# A nanobody on bacterial lactoylglutathione lyase

The nanobody covers a patch of bacterial lactoylglutathione lyase formed by two helices and the neighbouring strands and loops. This surface mixes leucines and alanines with acidic side chains and exposed backbone.

Target sequence: MIHHVSVGTNDVDRARAFYDPLMALLGYRNVRDYPHSLDYGVTDVVFCVETPVNGERASAGNGVHICFEAADRETVREFYRLALKLGGTDEGAPGTRPNYDAHYYGAFVRDPDGNKIEAVTFVAK

Starting nanobody: QVQLVESGGGLVQAEGSLRLSCLVSGDISNVRSMGWYRQAPGKQREFVARITPADITIYADSVRGRFTISKDNSKKTLYLQMGSLQPEDTAVYYCRLEKRTSYWGQGTQVTVSS

This is the structural model for those sequences.
Amino acid sequence: MIHHVSVGTNDVDRARAFYDPLMALLGYRNVRDYPHSLDYGVTDVVFCVETPVNGERASAGNGVHICFEAADRETVREFYRLALKLGGTDEGAPGTRPNYDAHYYGAFVRDPDGNKIEAVTFVAK
Amino acid sequence: QVQLVESGGGLVQAEGSLRLSCLVSGDISNVRSMGWYRQAPGKQREFVARITPADITIYADSVRGRFTISKDNSKKTLYLQMGSLQPEDTAVYYCRLEKRTSYWGQGTQVTVSS
């Protein structure tokens, strides 16, 4: 089991404006109050957004994405709509993908730093 | 472990109102959301409404504007205020609590007569 995942940002304030509402929609909150990172979870941190420790510019990894579990299909649709409103980029509209799984319902966006993220549910309708 | 007990269901005439309650007992740490689902006879269970710890609400299109989800954290209780009820709202209503996995109540029957 992965304990947590971290992605990079070049602008923590911009990332906060994007991720605070999206993570809240998924039932997470920023559980720590650090000026150069965002640390989302319920009690323990599970997803971080931070500037790189080495001081160089953050970049998205080609072929990497982070997938969040969503409670239901309505949450997947709202995740996508809200992410685009908040400055994300479309990478796949909400829908089924029969090649993956019969119950799959998911959406993909990129955050403002280019990190690819997904919200998914396997809960029927 | 968590237990959910729904109440407030019953028989009501069309255009009437009901308020459902869901009492939560047990360990409520790490709750990601709570919500209501419903299942009419012969149909699949469908989403009705959800609320997050930050009070973000999501509604199915069929109930938006007529139903209101809310919670009282001090009483460990989730509510569903149902207004302008129609016969198609007839179903068993289930409370759901989402942690790492989901917990479900036993359901409460709502019957809307024409």

All structures and outcomes here come from computation, and none has been tested experimentally. Numbering runs sequentially along each chain, without an antibody scheme. Substitutions are always in the binder, and each design is built on and compared with the running best, initially the starting nanobody.

## The CDR loops and the central patch

What do R32L in CDR1 and A54Y in CDR2 do together?

Result: The design ranks far lower, with no reliable pose. R32 hydrogen-bonds to the backbone of target L26 and E69 and lies against Y28; leucine cannot make such bonds. A54 only grazes target A24, and tyrosine may not fit there. Either substitution could be responsible.

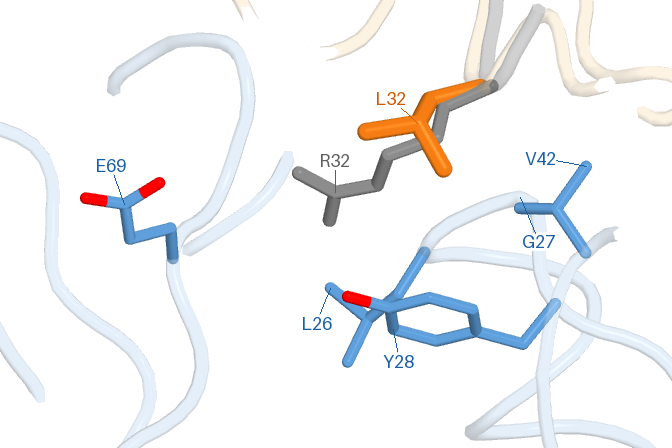
R32L on the starting pose near target L26, Y28 and E69, with the old side chain gray, the new orange and target residues blue. Only one of the repeated predictions is pictured each time, with dashes for its possible hydrogen bonds; some don't hold up in repeat predictions, and the text doesn't count them.

How does T101S in CDR3 fare?

Result: The ranking is about the same, and the running best stays. Neither side chain touches the target consistently, so dropping a methyl group probably matters little.

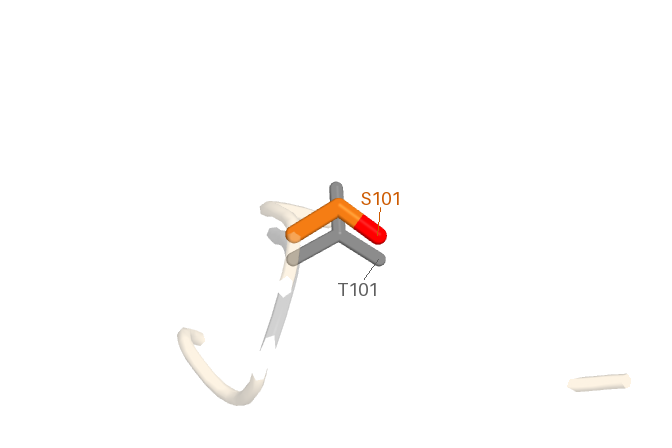
T101S, with no target residue close enough to draw.

What happens with N30H in CDR1 and R50H in CDR2?

Result: Computed binding goes down sharply, and no pose is trustworthy. N30 rests on target V42 and T43, hydrogen-bonding to the latter. R50 forms a salt bridge with target D72 and hydrogen-bonds to T75 and the L25 backbone. Histidine, shorter and mostly neutral, probably cannot replace this arginine, though N30H may contribute.

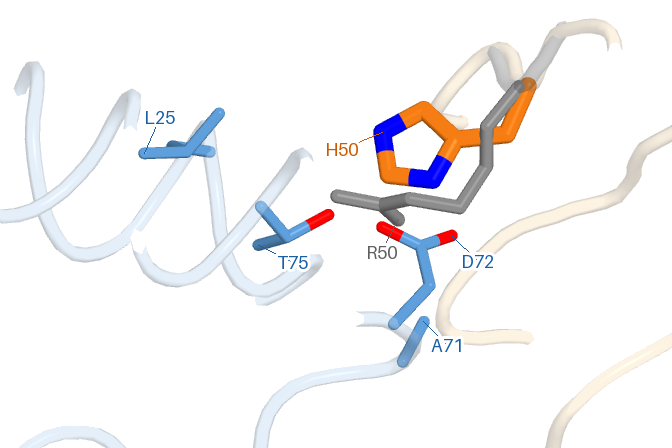
R50H on the starting pose near target L25, A71, D72 and T75.

What is the effect of S33R in CDR1?

Result: This design ranks far lower and lacks a dependable pose. The small serine just brushes target A71. A long, charged arginine may find too little room there.

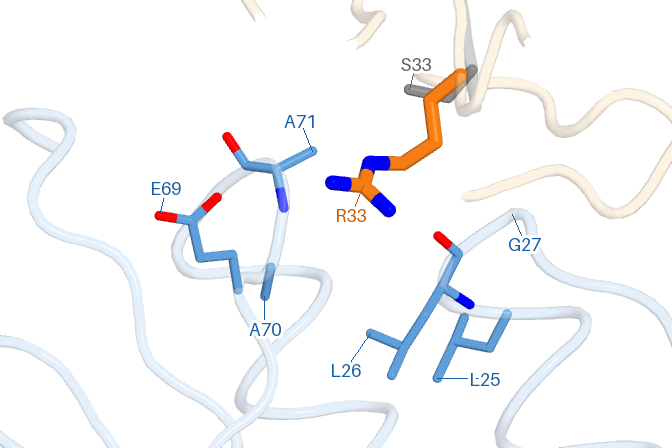
S33R on the starting pose near target L26, E69 and A71.

## Around target A71 and D72

How do R50K in CDR2 and R96E in CDR3 compare with the running best?

Result: Computed binding goes down steeply, leaving the pose uncertain. Lysine keeps the charge of R50 but lacks its branched set of hydrogen-bond donors. R96 bonds to the backbone of target A71, whereas glutamate cannot donate that bond and brings negative charge near D72. The two effects cannot be separated.

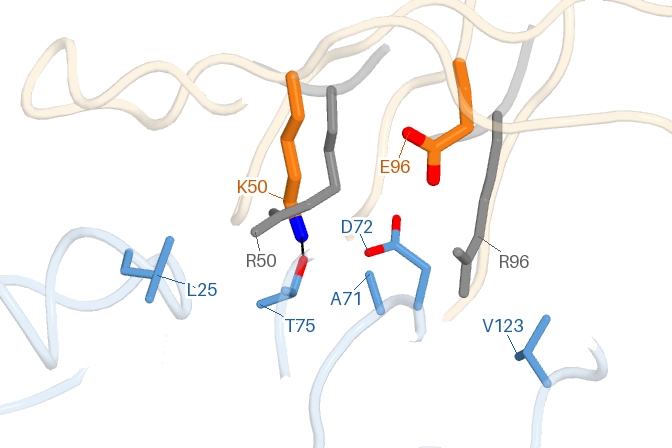
R50K and R96E near target L25, A71, D72 and T75.

What follows from R32E in CDR1 and E98R in CDR3?

Result: The pair ranks far lower, without a credible pose. Glutamate cannot supply the bonds R32 makes to target backbone, while arginine reverses the charge where E98 lies against target A71. Both designs that replace R32 fall heavily, suggesting it matters, although neither changes it alone.

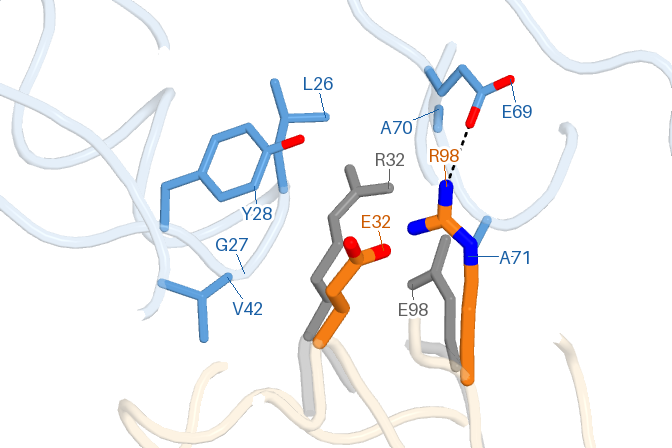
R32E and E98R near target L26, Y28, E69 and A71.

What does R100V in CDR3 do?

Result: Computed binding is essentially unchanged, so valine is not adopted. Neither residue makes a lasting contact with the target, which may explain why even losing a charge is tolerated.

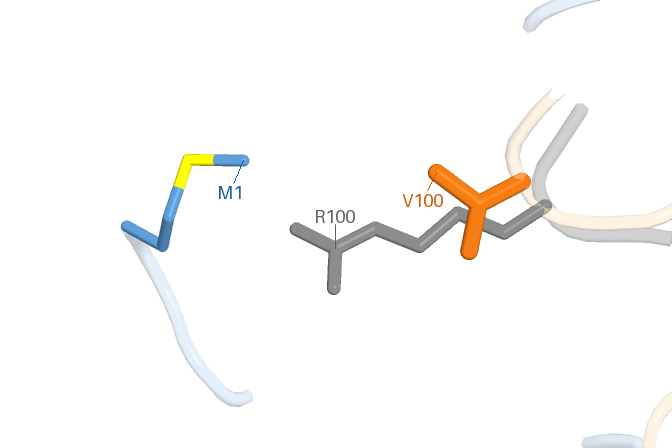
R100V with target M1.

## The helical face

How does I58Y in CDR2 fare alongside R100Q in CDR3?

Result: The design ranks far lower and cannot be placed with confidence. I58 nestles against target L25, E74 and T75, where an aromatic ring may be too bulky. Since position 100 tolerates valine, I58Y is the likelier cause, though it is not tested alone.

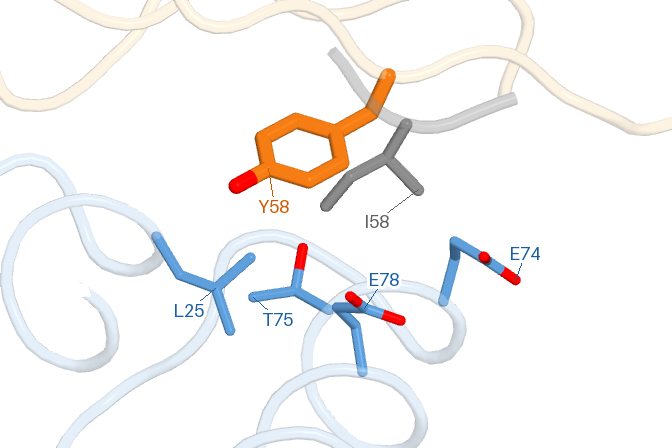
I58Y near target L25, E74, T75 and E78.

What happens with I56Y in CDR2 and E98M in CDR3?

Result: Computed binding goes up, and this becomes the running best. I56 touches target A24 and L25; tyrosine keeps L25, extends to L82 and E78, and hydrogen-bonds to E78. M98 sits against target A71 as glutamate did. Elsewhere, binder R32 picks up target V42, and binder T52 meets G27 and bonds to the A24 backbone. Tyrosine's reach is a plausible explanation, but the gain belongs to the pair.

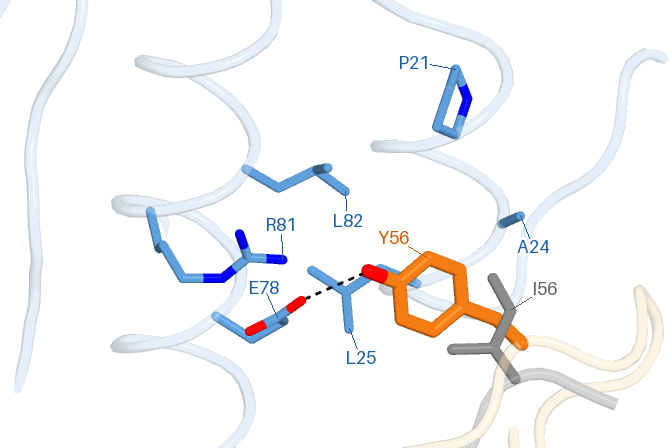
I56Y near target A24, L25, E78 and L82.

What is the effect of Y56L in CDR2?

Result: Leucine ranks far lower, with no reliable pose. It is hydrophobic but shorter than tyrosine and has no hydroxyl for target E78. This single substitution suggests that the running best depends on the ring, the hydrogen bond or both.

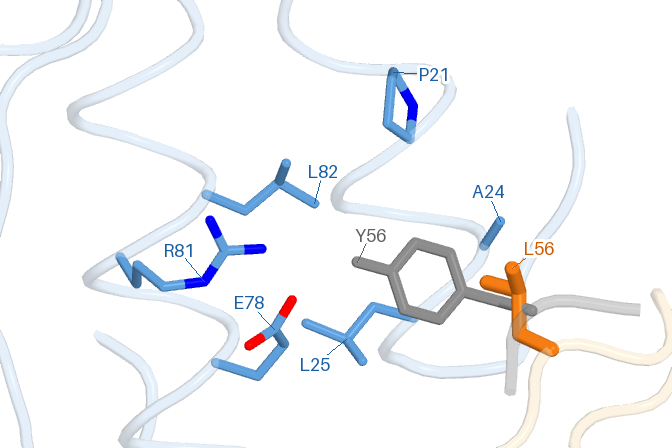
Y56L near target L25, E78 and L82.

How does I58L in CDR2 compare?

Result: The design ranks higher and is carried forward. With Y56 present, I58 lies against target L25 and T75; leucine contacts E74 and E78 instead. Branching one carbon farther from the backbone may let it fit the hydrocarbon stems of these glutamates.

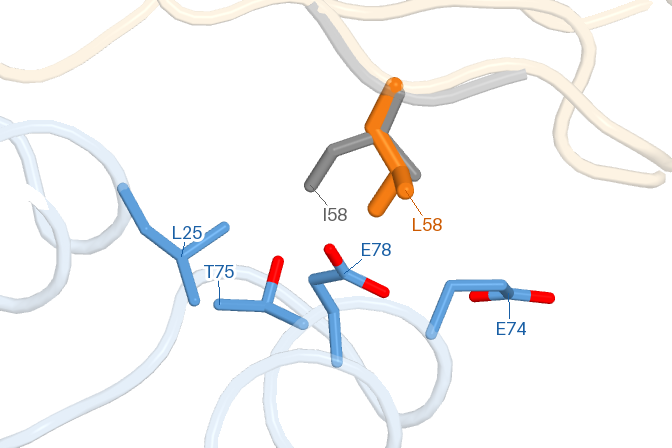
I58L near target L25, E74, T75 and E78.

What do A54I and L58P, both in CDR2, do together?

Result: Computed binding goes down a long way, and the pose is unresolved. A54 now sits against target A24, where isoleucine may be crowded. Proline removes the leucine that meets target E74 and E78 and could distort the binder's backbone. Either might explain the fall.

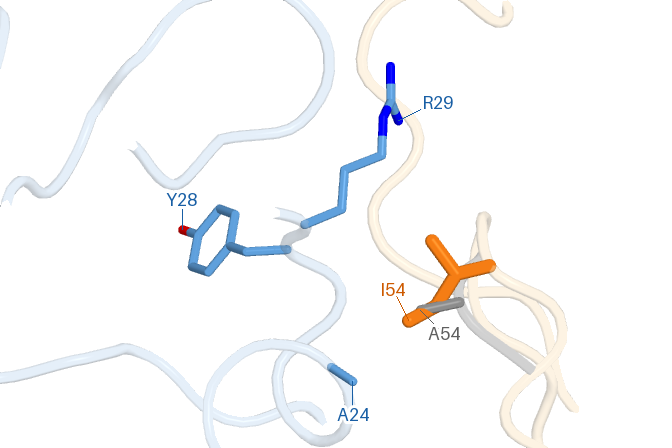
A54I near target A24, Y28 and R29.

## Across the binding face

What follows from R96Y in CDR3?

Result: It ranks lower. Arginine's hydrogen bond to the target A71 backbone disappears, and tyrosine makes only glancing contact. A flexible, positive donor seems better suited to this spot beside D72.

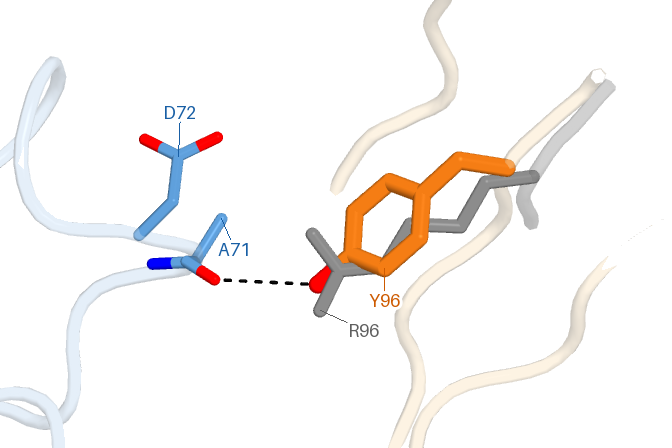
R96Y near target A71 and D72.

How does N30S in CDR1 fare?

Result: The ranking holds about level, and N30 stays. Asparagine touches target V42 and hydrogen-bonds to T43, while serine only skims both. Those contacts apparently contribute little.

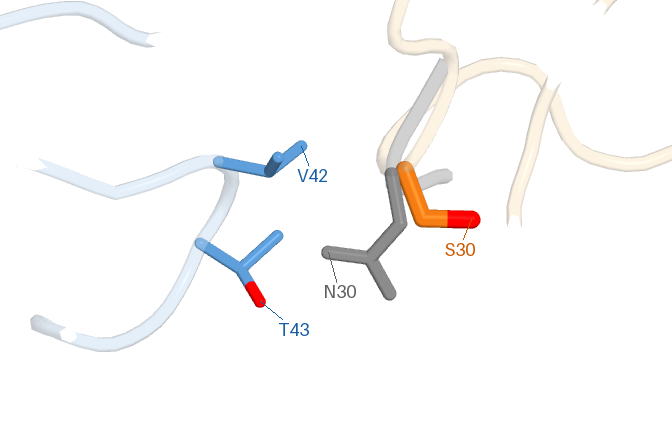
N30S near target V42 and T43.

What happens with Y56S in CDR2 and R100E in CDR3?

Result: Computed binding goes down heavily. Serine loses target E78 and L82 and hardly reaches A24 and L25; its hydroxyl is probably too close to the backbone to stand in for tyrosine's. Binder Y37 also loses its hydrogen bond to target D72, among other shifts. Position 100 remains out of steady contact, so Y56S is the likelier cause.

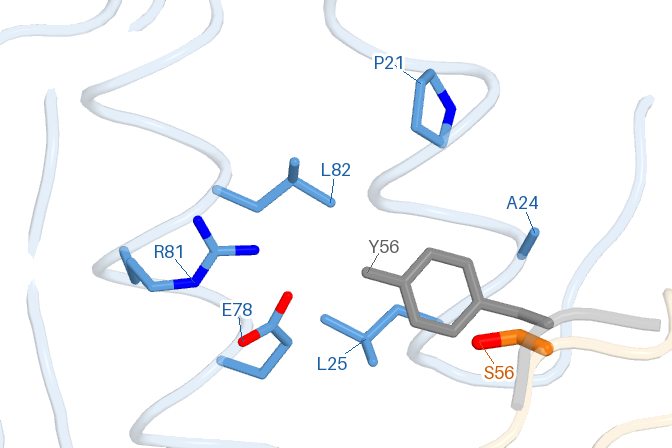
Y56S near target A24, L25, E78 and L82.

What is the effect of P53I in CDR2 with M98D in CDR3?

Result: Computed binding goes up, and both substitutions join the running best. Proline touches target G27, while isoleucine also covers R29 and V42. Aspartate largely gives up methionine's contact with target A71. Binder R32 gains a hydrogen bond to target Y28, although R50 loses its bond to T75 and N30 leaves V42. Broader packing at position 53 may explain the gain, but neither substitution is isolated.

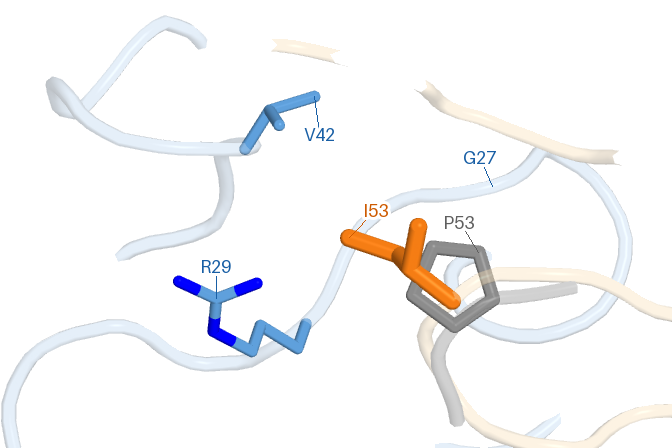
P53I near target G27, R29 and V42.

What does S33E in CDR1 do?

Result: This design ranks far lower. Glutamate presses against target A71, which serine only brushes, and binder R50 regains its bond to T75. These added contacts do not explain the drop. As with S33R, a large charged side chain may be costly to accommodate here.

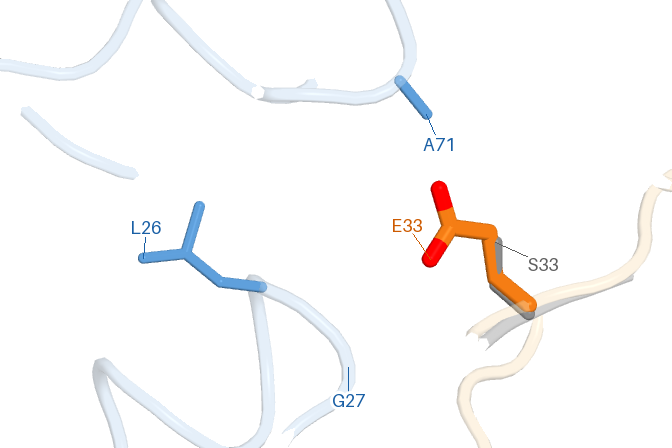
S33E near target L26, G27 and A71.

## The whole interface

The best design overall carries P53I, I56Y, I58L and E98D. It ranks far higher than the starting nanobody, and its interface is predicted with confidence.

Final nanobody: QVQLVESGGGLVQAEGSLRLSCLVSGDISNVRSMGWYRQAPGKQREFVARITIADYTLYADSVRGRFTISKDNSKKTLYLQMGSLQPEDTAVYYCRLDKRTSYWGQGTQVTVSS

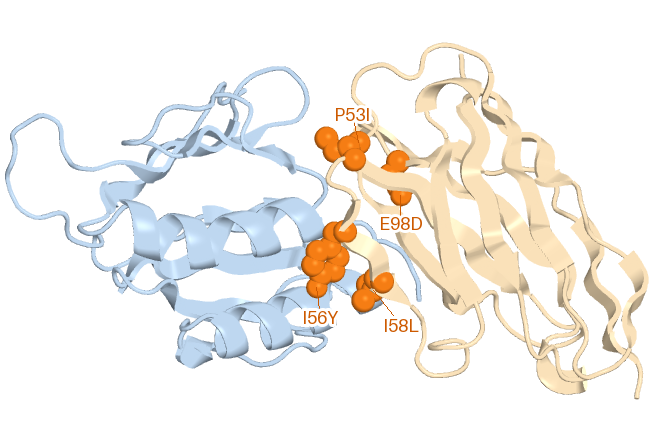
The final complex, with the target pale blue, the binder pale orange and side chains that differ from the start as orange spheres.

The predictions favor hydrogen-bond donors for the target's exposed backbone and acidic groups: binder R32 at L26 and E69, R96 at A71, and R50 with Y37 at D72. Of these, only R96 is tested alone.

On the helices, they favor tyrosine at binder position 56, spanning target L25 and L82 and bonding to E78, with leucine at 58 against E74 and E78. Isoleucine at 53, covering target G27, R29 and V42, is supported as part of a pair.

The predictions argue against large charged side chains at binder position 33, leucine or serine in place of Y56, and replacing the interface arginines. Paired substitutions also caution against bulk at 54 and tyrosine or proline at 58. Positions 30, 100 and 101 look more forgiving, with little computed change from the single substitutions tried.